Designing a nanobody against a bacterial PIN domain protein

The starting design is a 119-residue nanobody, modelled with all three CDR loops against a bacterial PIN domain-containing protein. Numbering is sequential along each chain, not by an antibody scheme.

Target: MILVDTNIIIDFWKQPSEKYKKVFMNEDIAICGIVIAELIHGAKTEKEIKKIIEALDCFTFLNISEKDWFEIGKLLNKLKNKGLNFPFQDGVLSYLAIKNNFAIWTNDKHFDLIQKNIQKLKIYKID

Starting nanobody: QVQLVESGGGLVQAGGSLRLSCAASGSDPNYNVWGWYRQAPGKQRELVAAIGLLGTAYYADSVKGRFTISRDNAKNTVYLQMNSLKPGDTAVYYCNLARNFRSLGGGYWGQGTQVTVSS

A model of the two together, with the target as the first chain:
């Protein structure tokens, strides 16, 4: 299963490529609440929000518990102590991917640095 | 582990209404899509309605406008409001809890509740 970041979804909606279509058609896609909130926040109309909801409901949703928030904070603190200061959402996505043994689908090179420090993190690279 | 228990079935005259409920005990945090299926005697089980975590609903053509699926996440419960019931709606109704819409029909199942619509 593949955990997607917000920008992969935005890029696909703006300009659907055949490579992206194949992944969305053939792979099980997961999202989390951060991705949902970012996409809805970027919407301009109620009609656009409804379309976003319908599209996102097609994916597997990964829940984040109180216990998970504690672990996300510890992960980000560990990376900070190694001199690696990433946006909060990168910590959330990295934690969820590790916890569920999923690969993150992203174009953000920051996750390569996280992976070097946390070997369990899997990154999905599209050709 | 999740167990699903349906309720609200029974005998009703044609044109009547019933409300089915399905409550989940336990949790599986990645399972967020509810479905209602039905199986009439001698027929295969068919999807009647489904609802996603964010409220997106699907209905089979045979029940559109008559049935309404809803969910109460606080109670971990899904509902099926069935209006304008027809004898052809007679079946055992099953709830299903799946990971996503593509995996409906897998995951967790209830034992079913009988709905009988008399003419």
């Amino acid at each position: 299963m593949i955990l997607v970041d917000t920008n992969i979804i935005i890029d696909f909606w703006k300009q659907p490529s055949e490579k992206y279509k194949k992944v969305f058609m053939n792979e099980d896609i997961a999202i989390c609440g951060i991705v949902i909130a970012e996409l809805i926040h970027g919407a301009k109309t109620e009609k656009e929000i409804k379309k976003i909801i319908e599209a996102l409901d097609c994916f597997t949703f990964l829940n984040i518990s109180e216990k998970d928030w504690f672990e996300i904070g510890k992960l980000l603190n560990k990376l900070k102590n190694k001199g690696l200061n990433f946006p909060f959402q990168d910590g959330v996505l990295s934690y969820l991917a590790i916890k569920n043994n999923f690969a993150i689908w992203t174009n953000d090179k920051h996750f390569d640095l996280i992976q070097k420090n946390i070997q369990k993190l899997k990154i999905y690279k599209i050709d | 582990q999740v167990q699903l228990v349906e309720s609200g079935g029974g005998l009703v005259q044609a044109g009547g209404s019933l409300r089915l409920s399905c409550a989940a005990s336990g949790s599986d945090p990645n399972y967020n899509v509810w479905g209602w299926y039905r199986q009439a005697p001698g027929k295969q089980r068919e999807l009647v309605a489904a609802i996603g975590l964010l409220g997106t609903a699907y209905y089979a053509d045979s029940v559109k406008g008559r049935f309404t699926i809803s969910r109460d996440n606080a109670k971990n419960t899904v509902y099926l409001q069935m209006n304008s019931l027809k004898p052809g709606d007679t079946a055992v109704y099953y709830c299903n809890l799946a990971r996503n819409f593509r995996s409906l029909g897998g995951g967790y199942w209830g034992q079913g509740t009988q709905v009988t619509v008399s003419s």

In CDR1, Pro29, Asn30 and Asn32 hydrogen-bond to target Asn63, Asn100 and the Phe61 backbone, respectively. The CDR2 stretch from Leu53 to Thr56 gathers backbone hydrogen bonds around target Asp57. In CDR3, Asn100 bonds to target Thr60, Phe101 rests against target Asp57, and Arg102 pairs with target Asp28.

All structures and outcomes here are computational, predicted rather than measured. Each step mutates the best nanobody so far, called the template, and is compared with it.

Step 1 changes Pro29 to Asn and Leu54 to Arg, and the modelled interface deteriorates sharply. Pro29 lay against target Asn63, and Leu54 against target Ile53 and Asp57. The variant cannot be placed reliably, so lost proline rigidity and a charge beside nonpolar surface are only possible explanations.

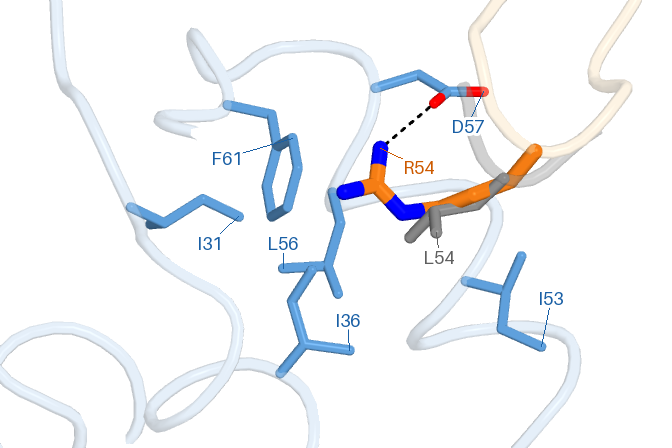
Leu54 to Arg near target Ile53 and Asp57, with the old side chain gray, the new one orange and target residues blue. Throughout, dashed lines are the polar contacts of just the one model drawn; the text goes by what most predictions agree on, which may be fewer bonds.

Step 2, Leu53 to Ile with Thr56 to Ile, is strongly disfavored by the calculation. Leu53 touched target Phe61, and Thr56 hydrogen-bonded to target Asp57. No dependable pose emerges, but isoleucine lacks the hydroxyl that threonine can offer a carboxylate.

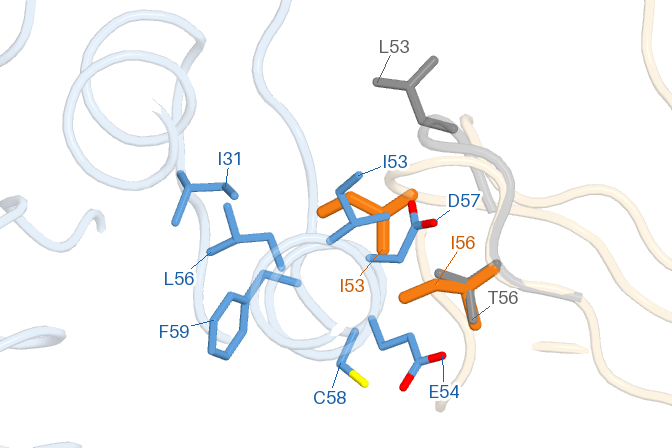
Thr56 to Ile and Leu53 to Ile, overlaid on the earlier pose, near target Ile53 and Asp57.

In step 3, Gly52 to Ser and Arg99 to Ser are together predicted to be highly deleterious. Gly52 only grazed target Asp57, and Arg99 target Met1 and Thr60. Such light contacts do not explain why the placement becomes uncertain.

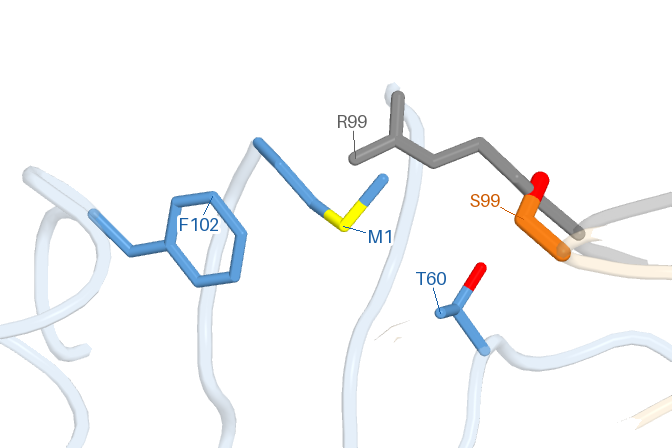
Arg99 to Ser near target Met1 and Thr60.

Step 4 combines Thr56 to Tyr with Asn100 to Phe and is predicted to be very harmful. Small polar groups that bonded to target Asp57 and Thr60 give way to bulky rings, which may fit poorly, although the model settles on no clear arrangement.

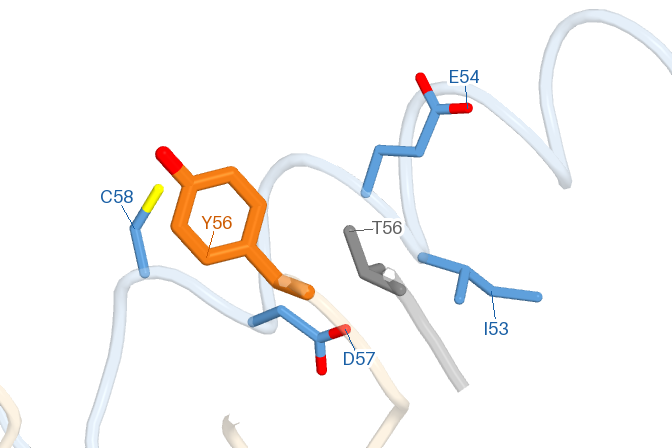
Thr56 to Tyr near target Ile53 and Asp57.

With Leu53 to Ile and Gly55 to Ser in step 5, the modelled interface deteriorates. Both original residues bonded to target Asp57 through their backbones. The new pose is unreliable, but branching at 53 or losing glycine's flexibility could disturb this turn. The starting design remains the template.

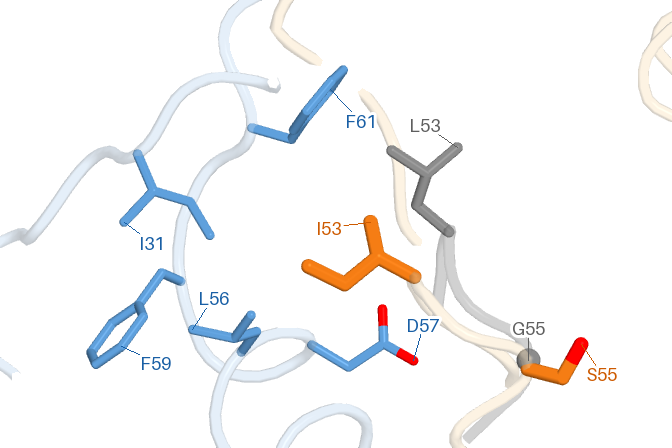
Leu53 to Ile and Gly55 to Ser, overlaid on the earlier pose, near target Asp57 and Phe61.

Step 6 changes Asn30 to Ile and Arg99 to Asn, and the modelled interface improves. Position 30 trades its hydrogen bond to target Asn100 for nonpolar contact with target Thr60 and Phe102, while position 99 stays marginal. Nearby, Pro29 gains a backbone-to-backbone bond with target Asn63. Burying isoleucine is a plausible cause, though neither mutation is tested alone. Both enter the template.

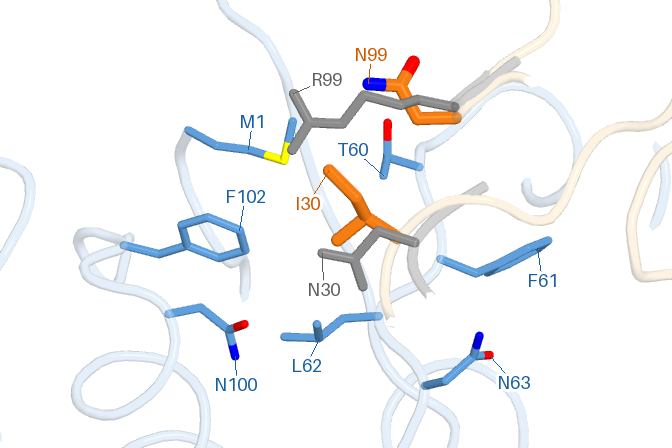
Asn30 to Ile and Arg99 to Asn near target Met1, Thr60 and Phe102.

Step 7, Asn32 to Leu with Thr56 to Tyr, is predicted to be strongly deleterious. Asn32 bonded to target Asn63 and the Phe61 backbone, which a leucine side chain cannot do, and Thr56 bonded to target Asp57. Polar contacts in both loops are probably at stake, but the variant has no trustworthy pose.

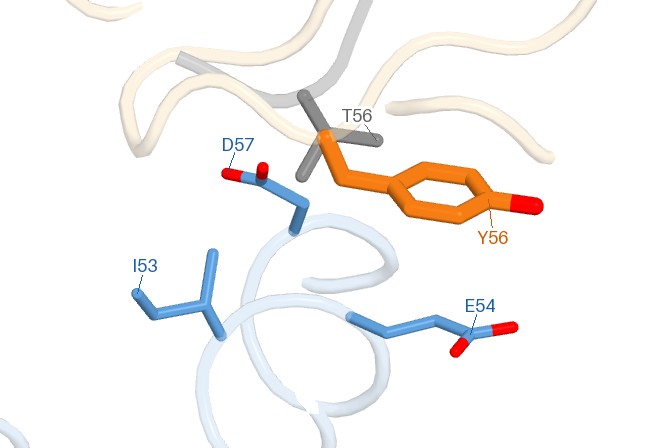
Thr56 to Tyr beside target Glu54 and Asp57.

Step 8, Leu53 to Phe alone, is favored by the calculation. Like leucine, phenylalanine touches target Phe61 and keeps the backbone bond to target Asp57. The partners are unchanged, so the gain may reflect a broader ring fitting better against an aromatic neighbor. Phe53 is carried forward.

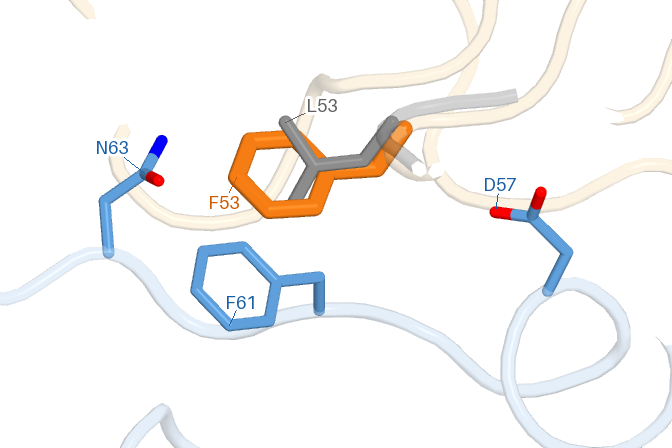
Leu53 to Phe near target Asp57 and Phe61.

Asn32 to Arg, in step 9, is predicted to be harmful. The short amide bonded to target Phe61 and Asn63, whereas arginine finds no lasting partner, and Ile30 also leaves target Phe102. Polarity alone seems insufficient here without the right length.

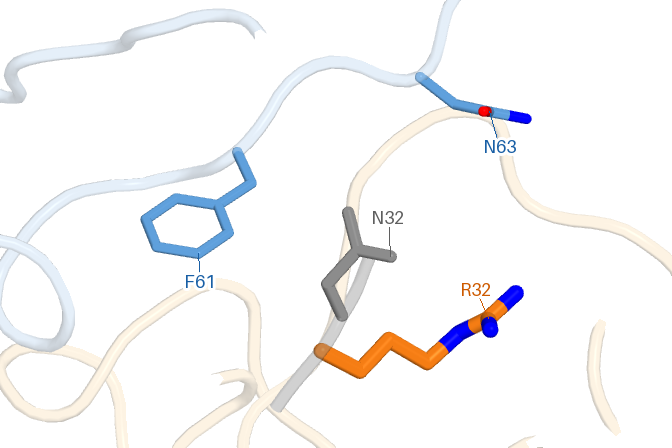
Asn32 to Arg near target Phe61 and Asn63.

Step 10 pairs Tyr58 to Lys with Asn99 to Arg and is predicted to be beneficial. Neither residue at 58 holds a consistent target contact. The restored Arg99, marginal in the starting design, now lies against target Met1 and forms a salt bridge with target Asp28. That charge pairing may help, but its share cannot be separated from that of Lys58. The template takes both.

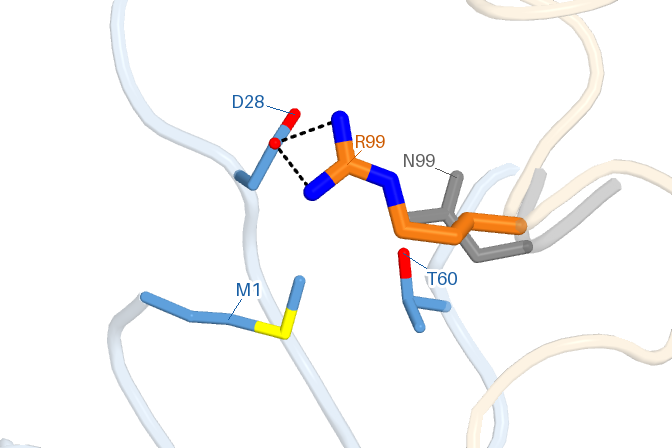
Asn99 to Arg near target Met1 and Asp28.

In step 11, Asn100 to Asp and Phe101 to Ile make the modelled interface deteriorate. Aspartate keeps the bond to target Thr60 but brings negative charge close to target Asp28, while isoleucine only brushes target Asp57, where the ring had rested. Repulsion, lost contact or both could be responsible.

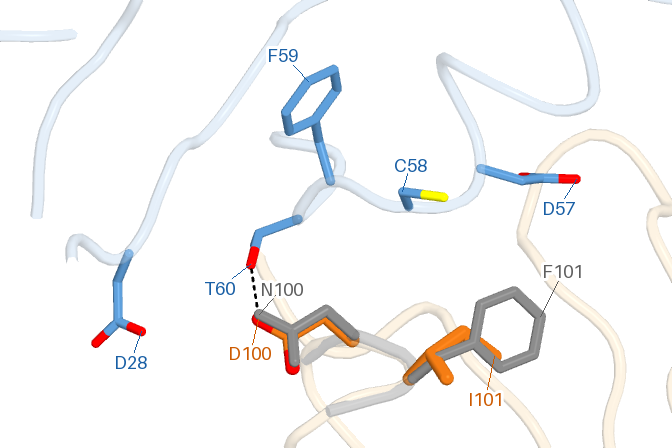
Asn100 to Asp and Phe101 to Ile near target Asp28, Asp57 and Thr60.

Step 12, Thr56 to His, is disfavored. Histidine leans on target Ile53 and gives up threonine's hydrogen bonds to target Asp57. Despite new contacts elsewhere, Pro29 loses its bonds to target Asn63, suggesting that a larger residue here shifts the whole nanobody.

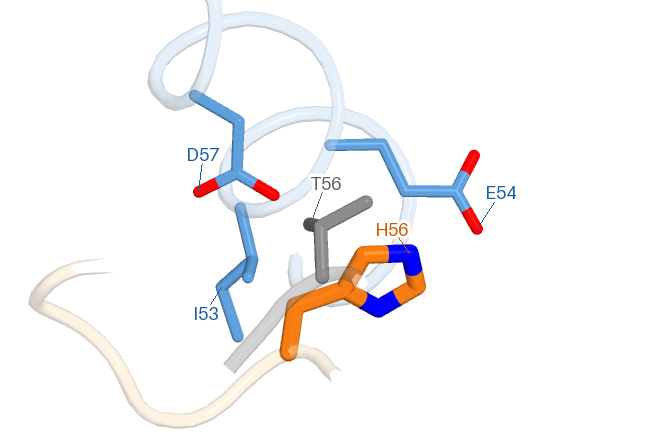
Thr56 to His near target Ile53 and Asp57.

Ile30 to Val, in step 13, is predicted to be neutral. Valine still touches target Thr60 and Phe102, so a slightly smaller branched hydrophobe appears sufficient. The template keeps isoleucine.

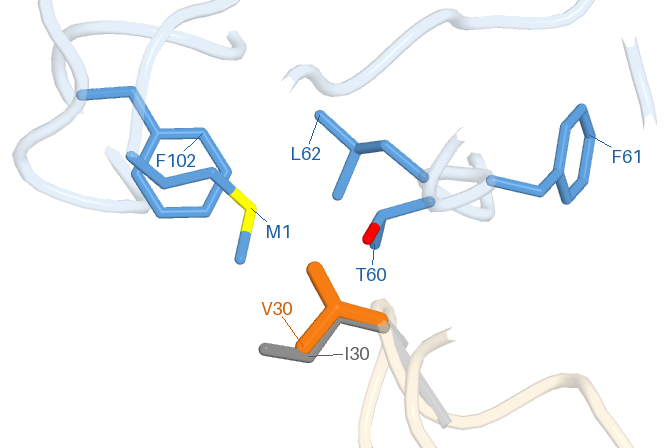
Ile30 to Val near target Thr60 and Phe102.

Step 14 changes both Ile30 and Asn32 to Gln, and the modelled interface deteriorates greatly. Neither glutamine stays in touch with the target, where the old residues engaged Thr60, Phe61, Asn63 and Phe102. The nanobody's Pro29 also loses its bonds, so CDR1 seems largely to let go.

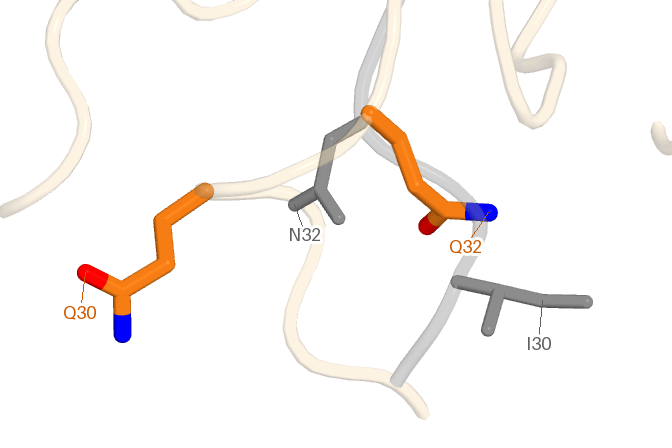
Ile30 to Gln and Asn32 to Gln, with the old binder overlaid on the new pose and no target residue near enough to draw.

Step 15, Thr56 to Gln, is predicted to be deleterious. Glutamine only skims target Ile53 and Asp57, and both it and Phe53 lack the former bonds to that aspartate. Lys58 now forms a salt bridge with target Asp57, apparently an inadequate substitute for the close-fitting turn.

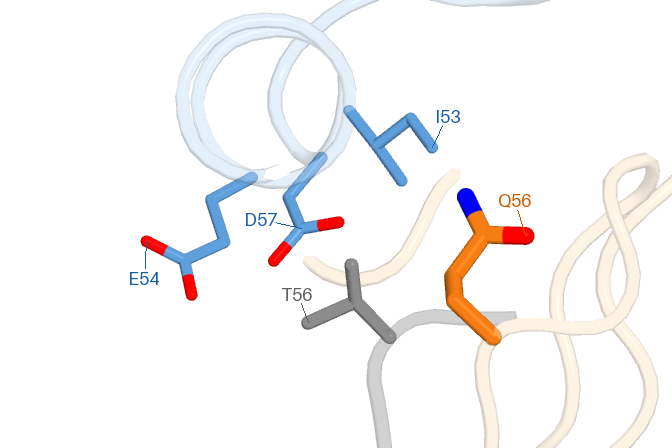
Thr56 to Gln near target Ile53 and Asp57.

Pro29 to His with Arg102 to Met, in step 16, is disfavored by the calculation. Histidine keeps the backbone bonds to target Asn63 and adds contacts with target Leu62 and Asn100. Methionine cannot reproduce arginine's bonds to the backbone of target Met25 and Glu27, and Ile30 and Asn32 lose some nonpolar contact. These losses seem to outweigh the additions.

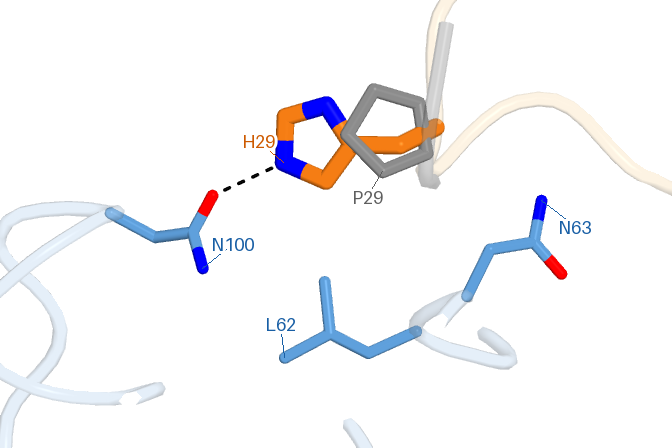
Pro29 to His near target Leu62, Asn63 and Asn100.

Step 17, Ile30 to Trp with Thr56 to His, is predicted to be very harmful. Tryptophan keeps target Phe102 but exchanges target Thr60 for Leu62 and Asn100, while histidine again abandons target Asp57. The setback exceeds that of His56 alone, suggesting that the large ring adds a cost.

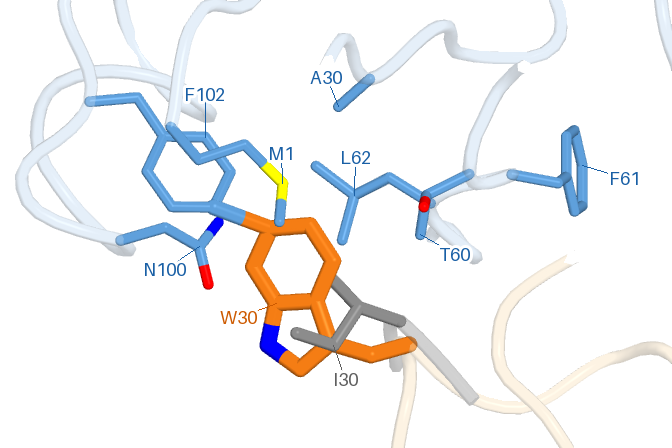
Ile30 to Trp near target Thr60, Leu62, Asn100 and Phe102.

Step 18 combines Leu54 to Phe with Thr56 to Gln and is strongly disfavored. Leucine nestled among target Ile36, Ile53, Leu56 and Asp57. Phenylalanine touches target Ile36, Leu56 and Phe61 but loses the backbone bond to target Asp57, and glutamine makes no stable contact. Since Gln56 alone costs less, the ring probably displaces the turn further.

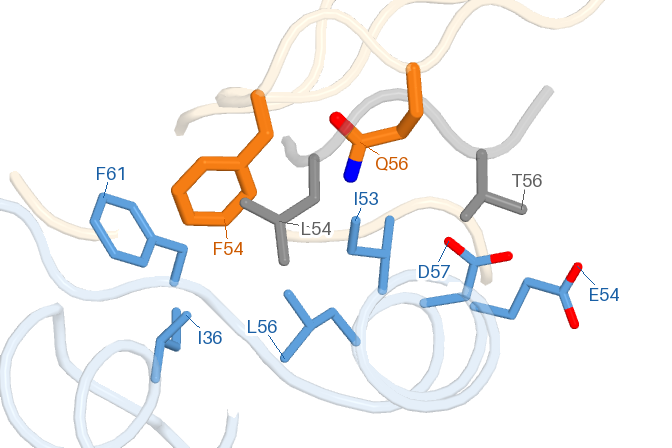
Leu54 to Phe and Thr56 to Gln near target Ile36, Leu56, Asp57 and Phe61.

The best design is the template from step 10, which differs from the start by Asn30 to Ile, Leu53 to Phe and Tyr58 to Lys. Its modelled interface is far better than the starting one, though predicted with only moderate confidence.

Final nanobody: QVQLVESGGGLVQAGGSLRLSCAASGSDPIYNVWGWYRQAPGKQRELVAAIGFLGTAKYADSVKGRFTISRDNAKNTVYLQMNSLKPGDTAVYYCNLARNFRSLGGGYWGQGTQVTVSS

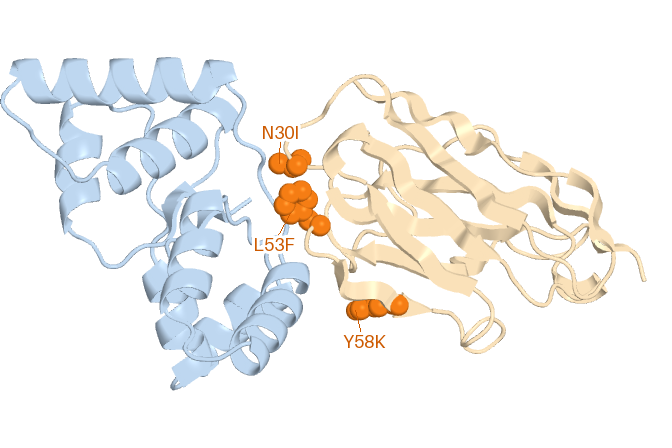
The final complex, with the target pale blue, the nanobody pale orange and side chains that differ from the start as orange spheres.

Against this target, the predictions favor a CDR2 turn that wraps target Asp57 in hydrogen bonds, with Gly55 and the small, hydroxyl-bearing Thr56. Beside it, they favor aromatic Phe53 against target Phe61 and aliphatic Leu54 in the nonpolar patch around target Ile36 and Leu56. In CDR1, they favor isoleucine or valine at 30 against target Thr60 and Phe102, a short amide at 32, and backbone bonds from 29 to target Asn63. In CDR3, the preferred design has arginines at 99 and 102 near target Asp28 and Glu27, neutral Asn100 bonding to target Thr60, and Phe101 against target Asp57.

The calculations argue most directly against larger side chains at nanobody positions 56 and 32. On evidence from paired mutations, they also discourage bulky rings at 30 and 54 and negative charge near target Asp28.